Antibody Fv design against an LVIVD repeat-containing protein

The binder covers a patch of loops and neighbouring strands on an LVIVD repeat-containing protein from Bacteroidota, where aromatic side chains and prolines lie among aspartates and histidines. All structures here are predictions, and every effect on binding is computed from them rather than measured.

Target sequence: MVDGQYAYVTLRTGTMCANGQNLLEVIDISSIENPYLVKSYPMFNPHGLGVDGNLLFICDGAAGLKIYDKTDPMAIITNQIAHYPDFDTYDVIPLNGVLMLVGPGGIYQYDYSDPSNIVQISHIPIIEE

Starting Fv: VH: QVQLVQSGAEVKKPGASVKVSCKASGYFVEELGIHWVRQAPGQGLEYMGWILMENGKTNYAQKFQGRVTMTRDTSISTVYMEVRRLRSDDTAVYYCATRDDDGMVWGQGTLVTVSS VL: DIVMTQSPSSLSASVGDRVTITCRASQNIGGSLHWYQHEPGKAPKLLIYAASSLQGGVTSRFSGSGSGTDFTLTISTLQPEDFATYYCLQRPQQPYTFGGGTKVDIK

Numbering is sequential along each chain, not by an antibody scheme. At the start, heavy-chain CDR-H1 lies over target P42 to F44, A62 and A63, and CDR-H2 over target H83 to D86. CDR-H3 and CDR-L3 converge on target D88, while the light chain also reaches target P104, G105, Y108 and H123. Each variant is made from, and compared with, the baseline, meaning the best design so far.

With heavy-chain K57→Q + light-chain P92→N, computed binding goes up. In CDR-L3, the proline rests against target Y108, whereas the asparagine hydrogen-bonds to both Y108 and target H123. In CDR-H2, the lysine has no lasting contact and the glutamine only grazes target H83. An amide plausibly suits those two polar rings, though neither change is tested alone. Both enter the baseline.

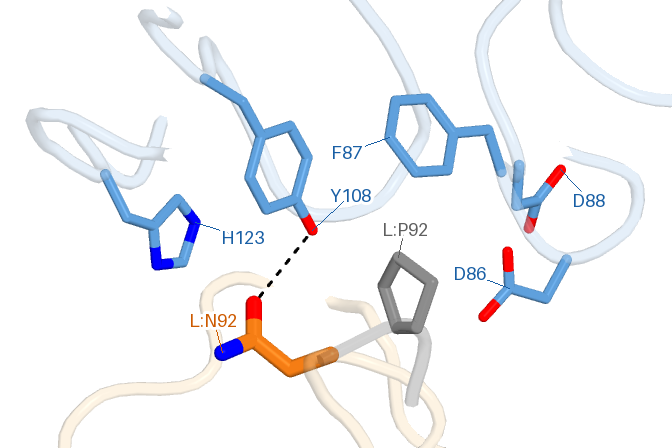
Light-chain P92→N near target Y108 and H123, with the old side chain gray, the new one orange and target residues blue. In every panel, a dashed line is a polar contact in that particular model; the description keeps to bonds found in a majority of the models.

Light-chain S32→N leaves computed binding about level. This CDR-L1 serine brushes target P104, G105 and Y108, and the asparagine brushes only G105 and Y108. One neutral polar group seems to serve as well as the other, and the serine stays.

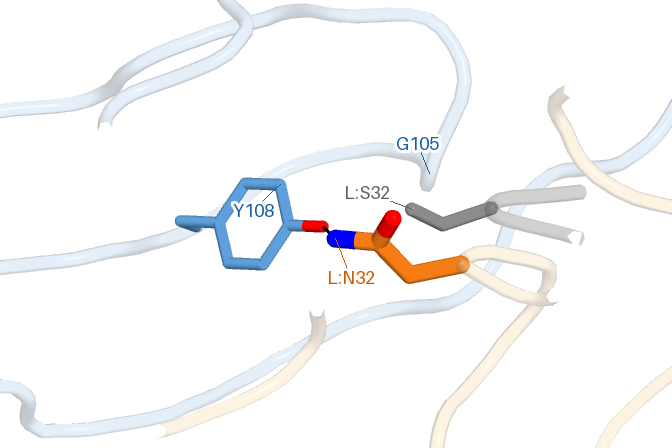
Light-chain S32→N beside target G105 and Y108.

The modelled interface deteriorates sharply with heavy-chain W50→Q + light-chain A50→H + light-chain Q94→R. The CDR-H2 glutamine keeps the tryptophan's hydrogen bond to target D86 but not its packing against target P85 and D86. In CDR-L3, the arginine adds a salt bridge to D86, while light-chain Y96 loses its bond to that residue's backbone. The CDR-L2 histidine meets target P104 as the alanine does. The new charge pair may be poor compensation for a broad aromatic face.

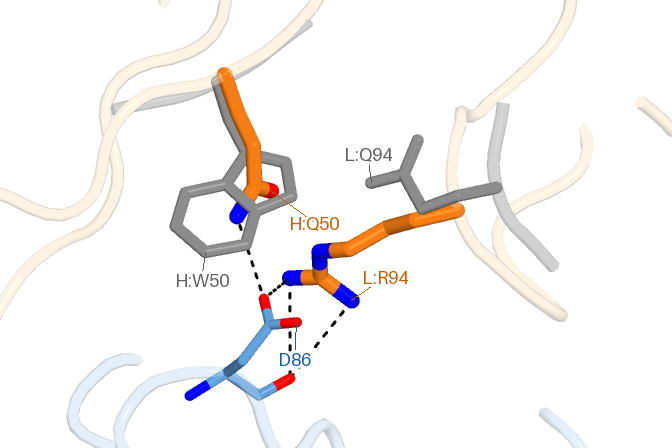
Heavy-chain W50→Q + light-chain Q94→R around target D86, with the old binder laid onto the new pose.

Heavy-chain Y27→I + heavy-chain E54→H + light-chain Y96→A makes the modelled interaction weaker. Both tyrosine positions drop out of the interface: heavy-chain 27 gives up target F44 and a hydrogen bond to the backbone of target M43, and light-chain 96 gives up its bond to the target D86 backbone. The histidine retains the glutamate's bond to target H83 but not to target Q80. The missing tyrosine contacts are a likely cost.

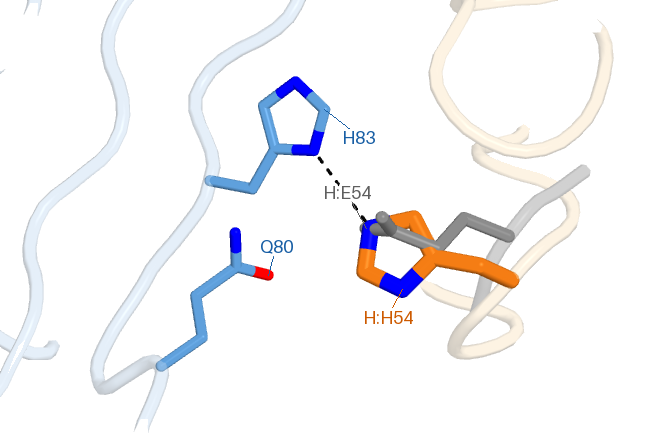
Heavy-chain E54→H next to target Q80 and H83.

For heavy-chain Y27→F + heavy-chain F28→Y + light-chain R91→W, computed binding goes down steeply. Without a hydroxyl, heavy-chain 27 loses its bond to target M43 and merely skims target N22 and F44. Heavy-chain 28 covers target P42 to F44 with either ring. In CDR-L3, tryptophan cannot replace the arginine's salt bridge to target D88, and light-chain N92 lets go of target Y108. These polar losses may add up.

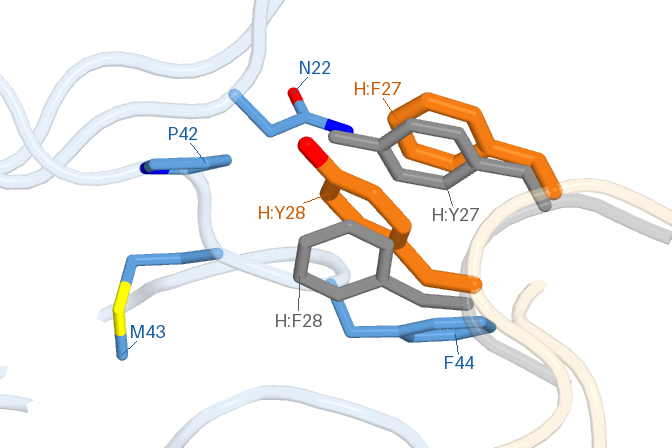
Heavy-chain Y27→F + F28→Y by target N22, P42, M43 and F44.

Heavy-chain E31→Y + L52→A + E54→K sends computed binding far down, and the complex cannot be modelled reliably. In the baseline, heavy-chain E31 forms a salt bridge with target K66, despite lying near the like charge of target D60. Heavy-chain L52 sits against target H83 and P85, and heavy-chain E54 bonds to target Q80 and H83. All three side chains change character, so the damage cannot be pinned on one.

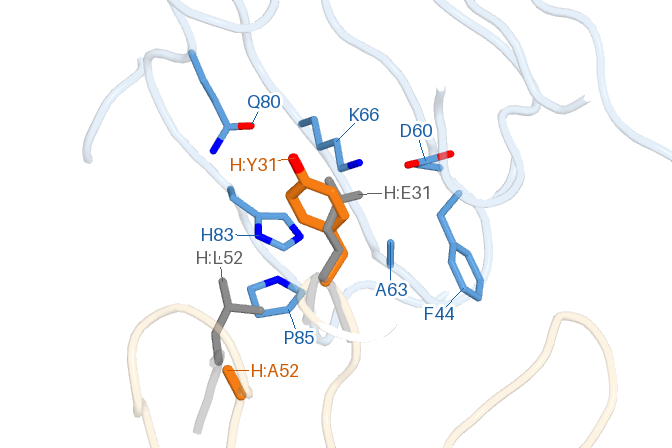
Heavy-chain E31→Y + L52→A among target D60, K66, H83 and P85.

After heavy-chain R99→S + D101→E in CDR-H3, the modelled interaction is weaker. The arginine makes a salt bridge with target D88, lies against target A62 and bonds to the backbone of target G61 and F87. Serine manages only a glancing contact with A62. Glutamate preserves the aspartate's contacts with target N45, which points to the arginine as the likelier loss. The links from heavy-chain W50 to target D86 (a hydrogen bond) and from light-chain R91 to D88 also break.

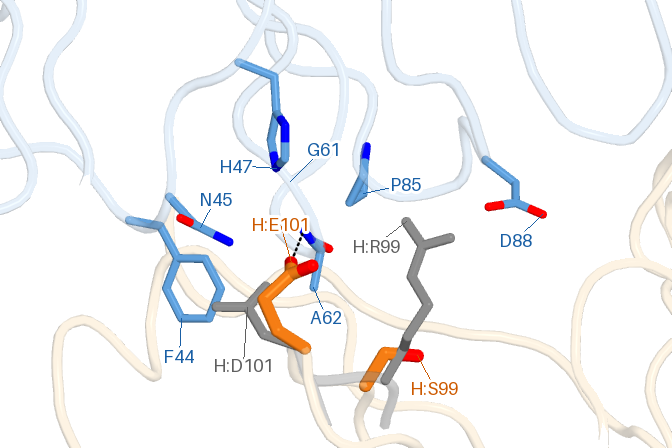
Heavy-chain R99→S + D101→E near target N45, A62 and D88.

Under heavy-chain Y27→Q + L52→M + R99→V, the modelled interface deteriorates severely. No trustworthy structure emerges, so the new contacts are unknown. The variant removes the tyrosine at target M43 and F44, the leucine at target H83 and P85, and the arginine at target D88. Disturbing all three heavy-chain loops together may leave too little to position the Fv.

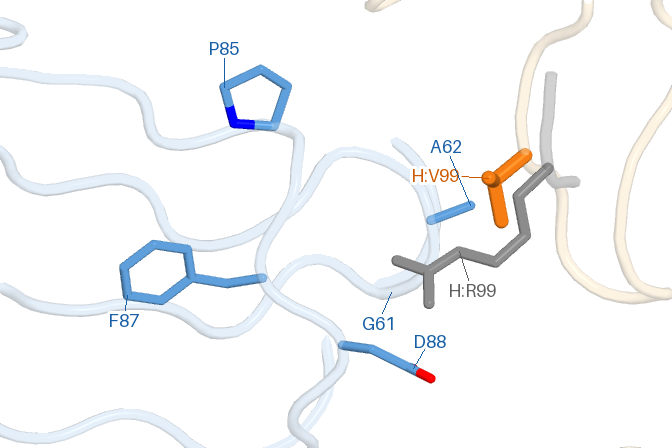
Heavy-chain R99→V with target G61, A62, F87 and D88.

Computed binding goes down with light-chain R91→V + N92→L. Valine loses the salt bridge to target D88 and finds nothing in its place. Leucine still reaches target Y108 and H123, but through nonpolar contact instead of hydrogen bonds, and the bond from heavy-chain W50 to target D86 disappears. This stretch of CDR-L3 appears better served by polar groups.

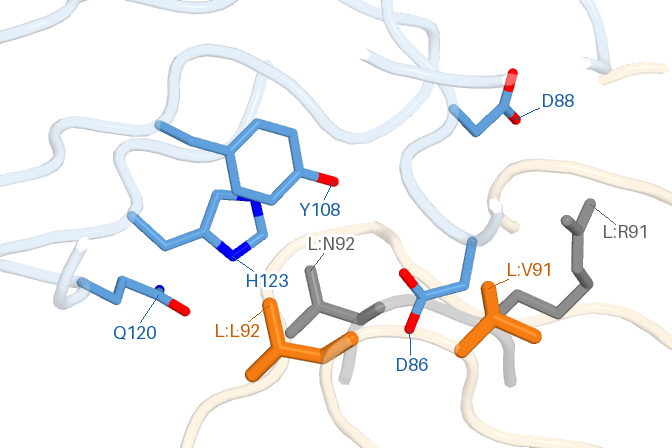
Light-chain R91→V + N92→L facing target D88, Y108 and H123.

Heavy-chain G33→A improves the modelled interface. The CDR-H1 glycine hardly reaches target P85, while the alanine settles against it. The added methyl group probably fills a small gap beside the proline ring, which heavy-chain W50 and L52 also touch. This change is carried forward.

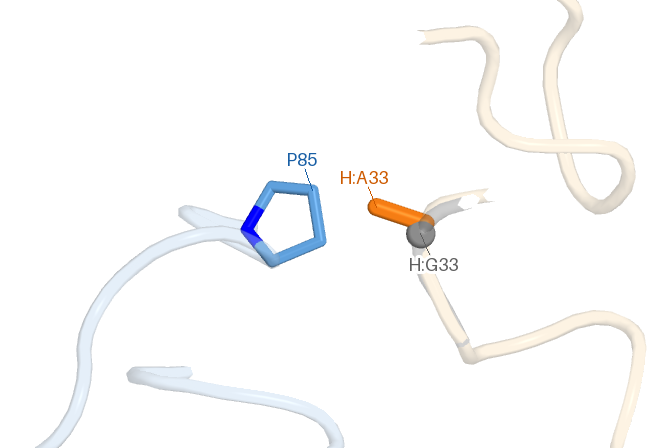
Heavy-chain G33→A beside target P85.

The modelled interaction gets much weaker with heavy-chain L52→D + heavy-chain R99→K + light-chain G30→N. Aspartate stays against target P85 but swaps packing for a hydrogen bond at target H83. Lysine keeps the salt bridge to target D88, yet lacks the arginine's bond to the target F87 backbone. The CDR-L1 asparagine bonds to target H123, which glycine only grazes. Elsewhere, heavy-chain W50 loses its bond to target D86 and light-chain R91 its bridge to D88. A carboxylate may be costly to bury beside P85, and lysine may be an incomplete substitute for arginine.

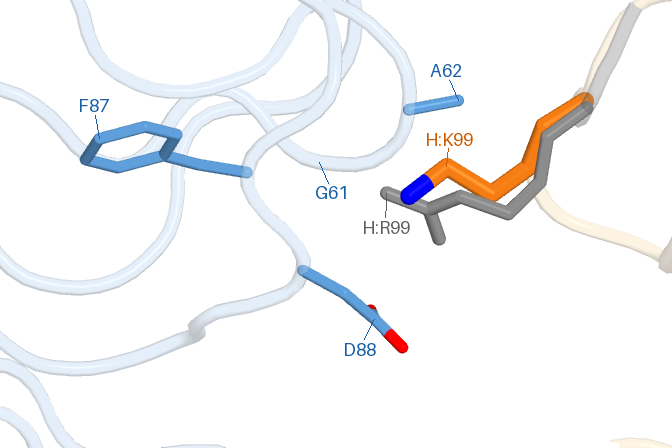
Heavy-chain R99→K near target A62, F87 and D88.

With light-chain S32→D, the modelled interface deteriorates. Serine lightly touches target Y108, and aspartate does the same at Y108 and target G105, so direct contacts explain little. Farther away, heavy-chain W50 loses its bond to target D86 and light-chain S67 leaves target I127. Since the similarly sized asparagine is tolerated on its own, negative charge near target D88 is a plausible cause.

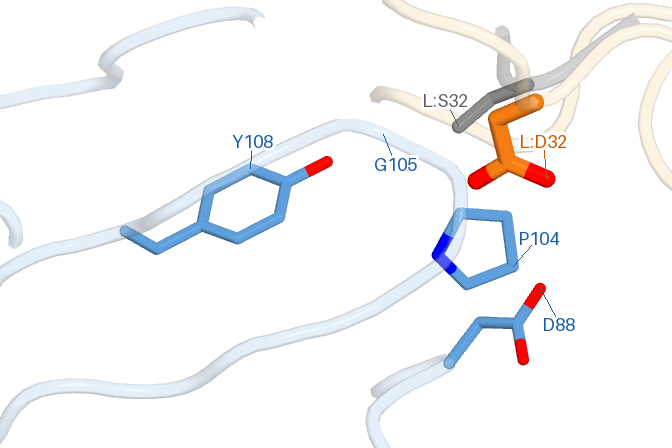
Light-chain S32→D near target D88, G105 and Y108, with the old binder laid onto the new pose.

Heavy-chain F28→M + E54→S + N55→D makes the modelled interaction stronger. Methionine covers target P42, M43 and F44 just as phenylalanine does. Serine gives up the glutamate's hydrogen bond to target H83, while heavy-chain Q57 gains one to the H83 backbone. Heavy-chain 55 stays out of contact, and heavy-chain E31 no longer lies close to target D60. Eased repulsion and the new bond may both help, but no single change can be credited. All three join the baseline.

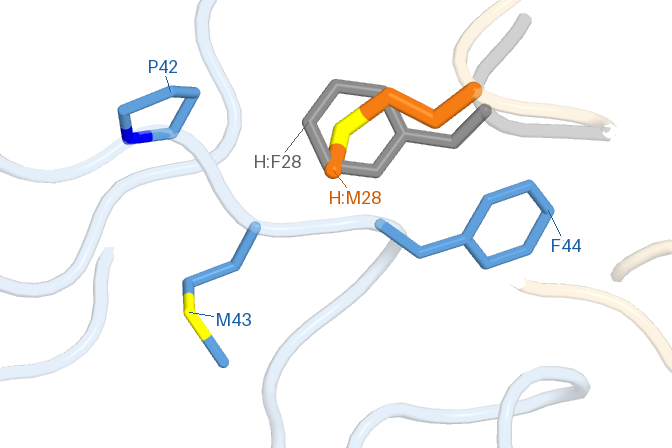
Heavy-chain F28→M over target P42, M43 and F44.

Heavy-chain M53→P + heavy-chain D102→K + light-chain S32→N brings computed binding down. Neither heavy-chain position holds a contact before or after, and the asparagine rests more firmly on target P104 than serine does. CDR-H1 contacts shift, however: heavy-chain Y27 loses target M43 and F44, heavy-chain M28 loses target P42, and heavy-chain E31 is again close to target D60. As the light-chain change is harmless alone, an indirect effect of the other two seems more likely.

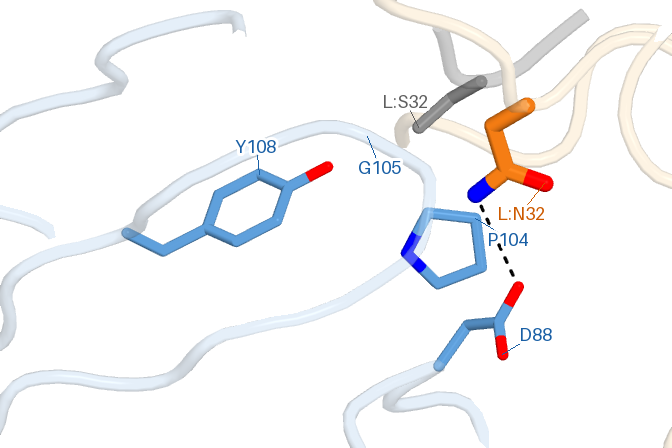
Light-chain S32→N among target P104, G105 and Y108.

The modelled interaction weakens with heavy-chain L32→P + heavy-chain Q57→R + light-chain G31→I. The CDR-H1 leucine spans target F44, A62 and A63, but proline reaches only F44, and the adjacent heavy-chain A33 comes off target P85. Arginine keeps the glutamine's bond to the target H83 backbone. The CDR-L1 isoleucine turns a faint contact with target P104 into packing and a backbone hydrogen bond, though light-chain A50 loses P104. Thinner nonpolar coverage by CDR-H1 may outweigh that gain.

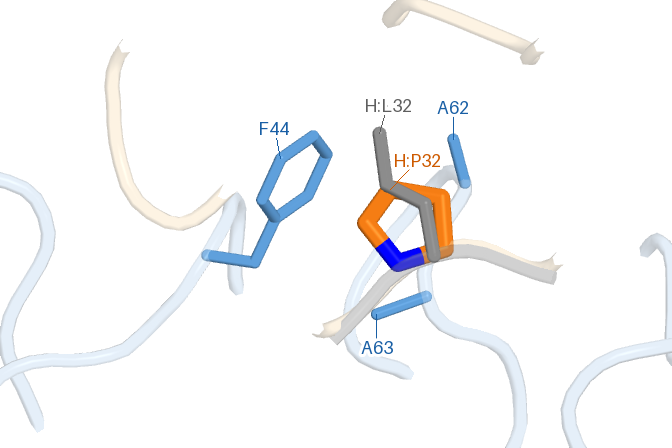
Heavy-chain L32→P by target F44, A62 and A63.

On heavy-chain L52→P alone, computed binding goes down heavily. Proline retains target P85 but loses the leucine's contact with target H83. Heavy-chain Q57 and W50 lose their hydrogen bonds to target H83 and D86, and heavy-chain L32 leaves target A63. Leucine probably both fills this space and supports its neighbours, while proline may also distort CDR-H2.

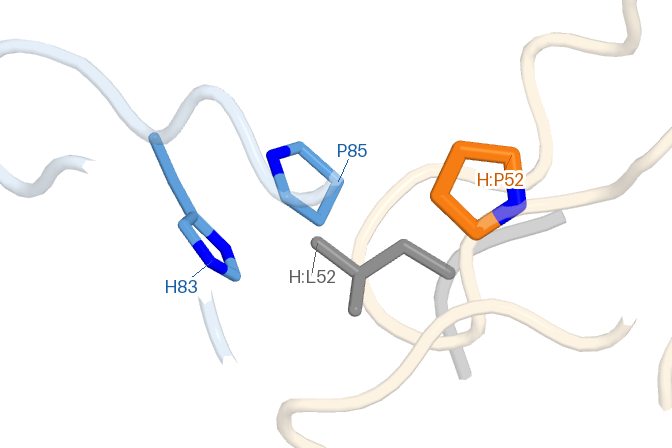
Heavy-chain L52→P next to target H83 and P85.

Heavy-chain L32→M + heavy-chain R99→Y + light-chain G30→P leaves the modelled interaction far weaker, with no dependable placement of the Fv. The variant replaces the leucine over target F44, A62 and A63, the arginine paired with target D88, and a flexible glycine skirting target H123 and P125. Tyrosine cannot supply a salt bridge, although the three effects cannot be separated.

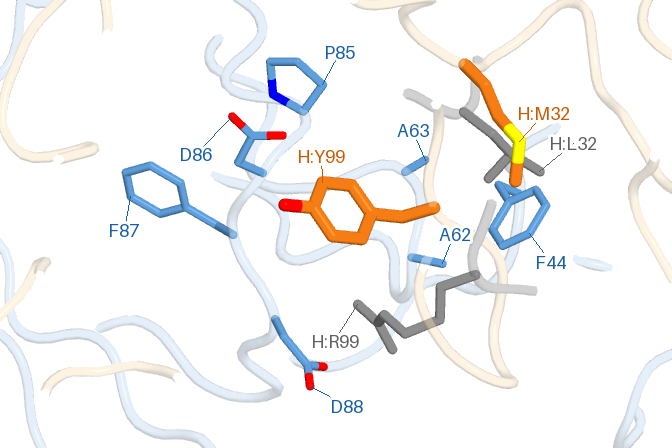
Heavy-chain L32→M + R99→Y near target F44, A62 and D88.

The best design carries heavy-chain F28→M + G33→A + E54→S + N55→D + K57→Q and light-chain P92→N. Its computed binding is far above that of the starting Fv, and its interface is predicted with confidence.

Final Fv: VH: QVQLVQSGAEVKKPGASVKVSCKASGYMVEELAIHWVRQAPGQGLEYMGWILMSDGQTNYAQKFQGRVTMTRDTSISTVYMEVRRLRSDDTAVYYCATRDDDGMVWGQGTLVTVSS VL: DIVMTQSPSSLSASVGDRVTITCRASQNIGGSLHWYQHEPGKAPKLLIYAASSLQGGVTSRFSGSGSGTDFTLTISTLQPEDFATYYCLQRNQQPYTFGGGTKVDIK

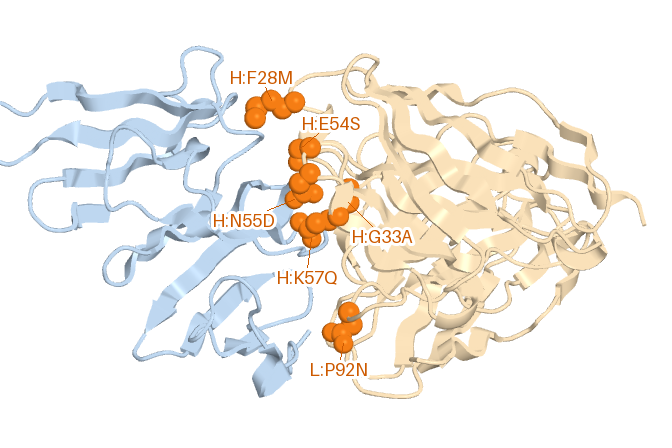
The whole final complex, with the target pale blue, the binder pale orange and side chains that differ from the start as orange spheres.

The predictions favor nonpolar cover for target P85 and its surroundings, with a small methyl group at heavy-chain 33, tryptophan at heavy-chain 50 and leucine at heavy-chain 52. Only heavy-chain 33 and 52 are tested by single changes. Around target F44, they favor tyrosine at heavy-chain 27, a sizeable hydrophobic residue such as methionine at heavy-chain 28, and leucine at heavy-chain 32.

The acidic target loop appears to want arginine at heavy-chain 99 for D88, and neutral hydrogen-bond donors for D86 at heavy-chain 50 and light-chain 94 and 96. Variants lacking light-chain R91 also fare worse in the predictions, although its salt bridge is not a steady feature of the final model. Amides at heavy-chain 57 and light-chain 92 suit the target H83 backbone and target Y108, while carboxylates at heavy-chain 31 and 101 meet target K66 and N45.

The predictions argue against proline at heavy-chain 52 and aspartate at light-chain 32. On evidence from combined changes, they also argue against replacing heavy-chain R99, even with lysine, or giving up the tyrosines that hydrogen-bond to the target backbone.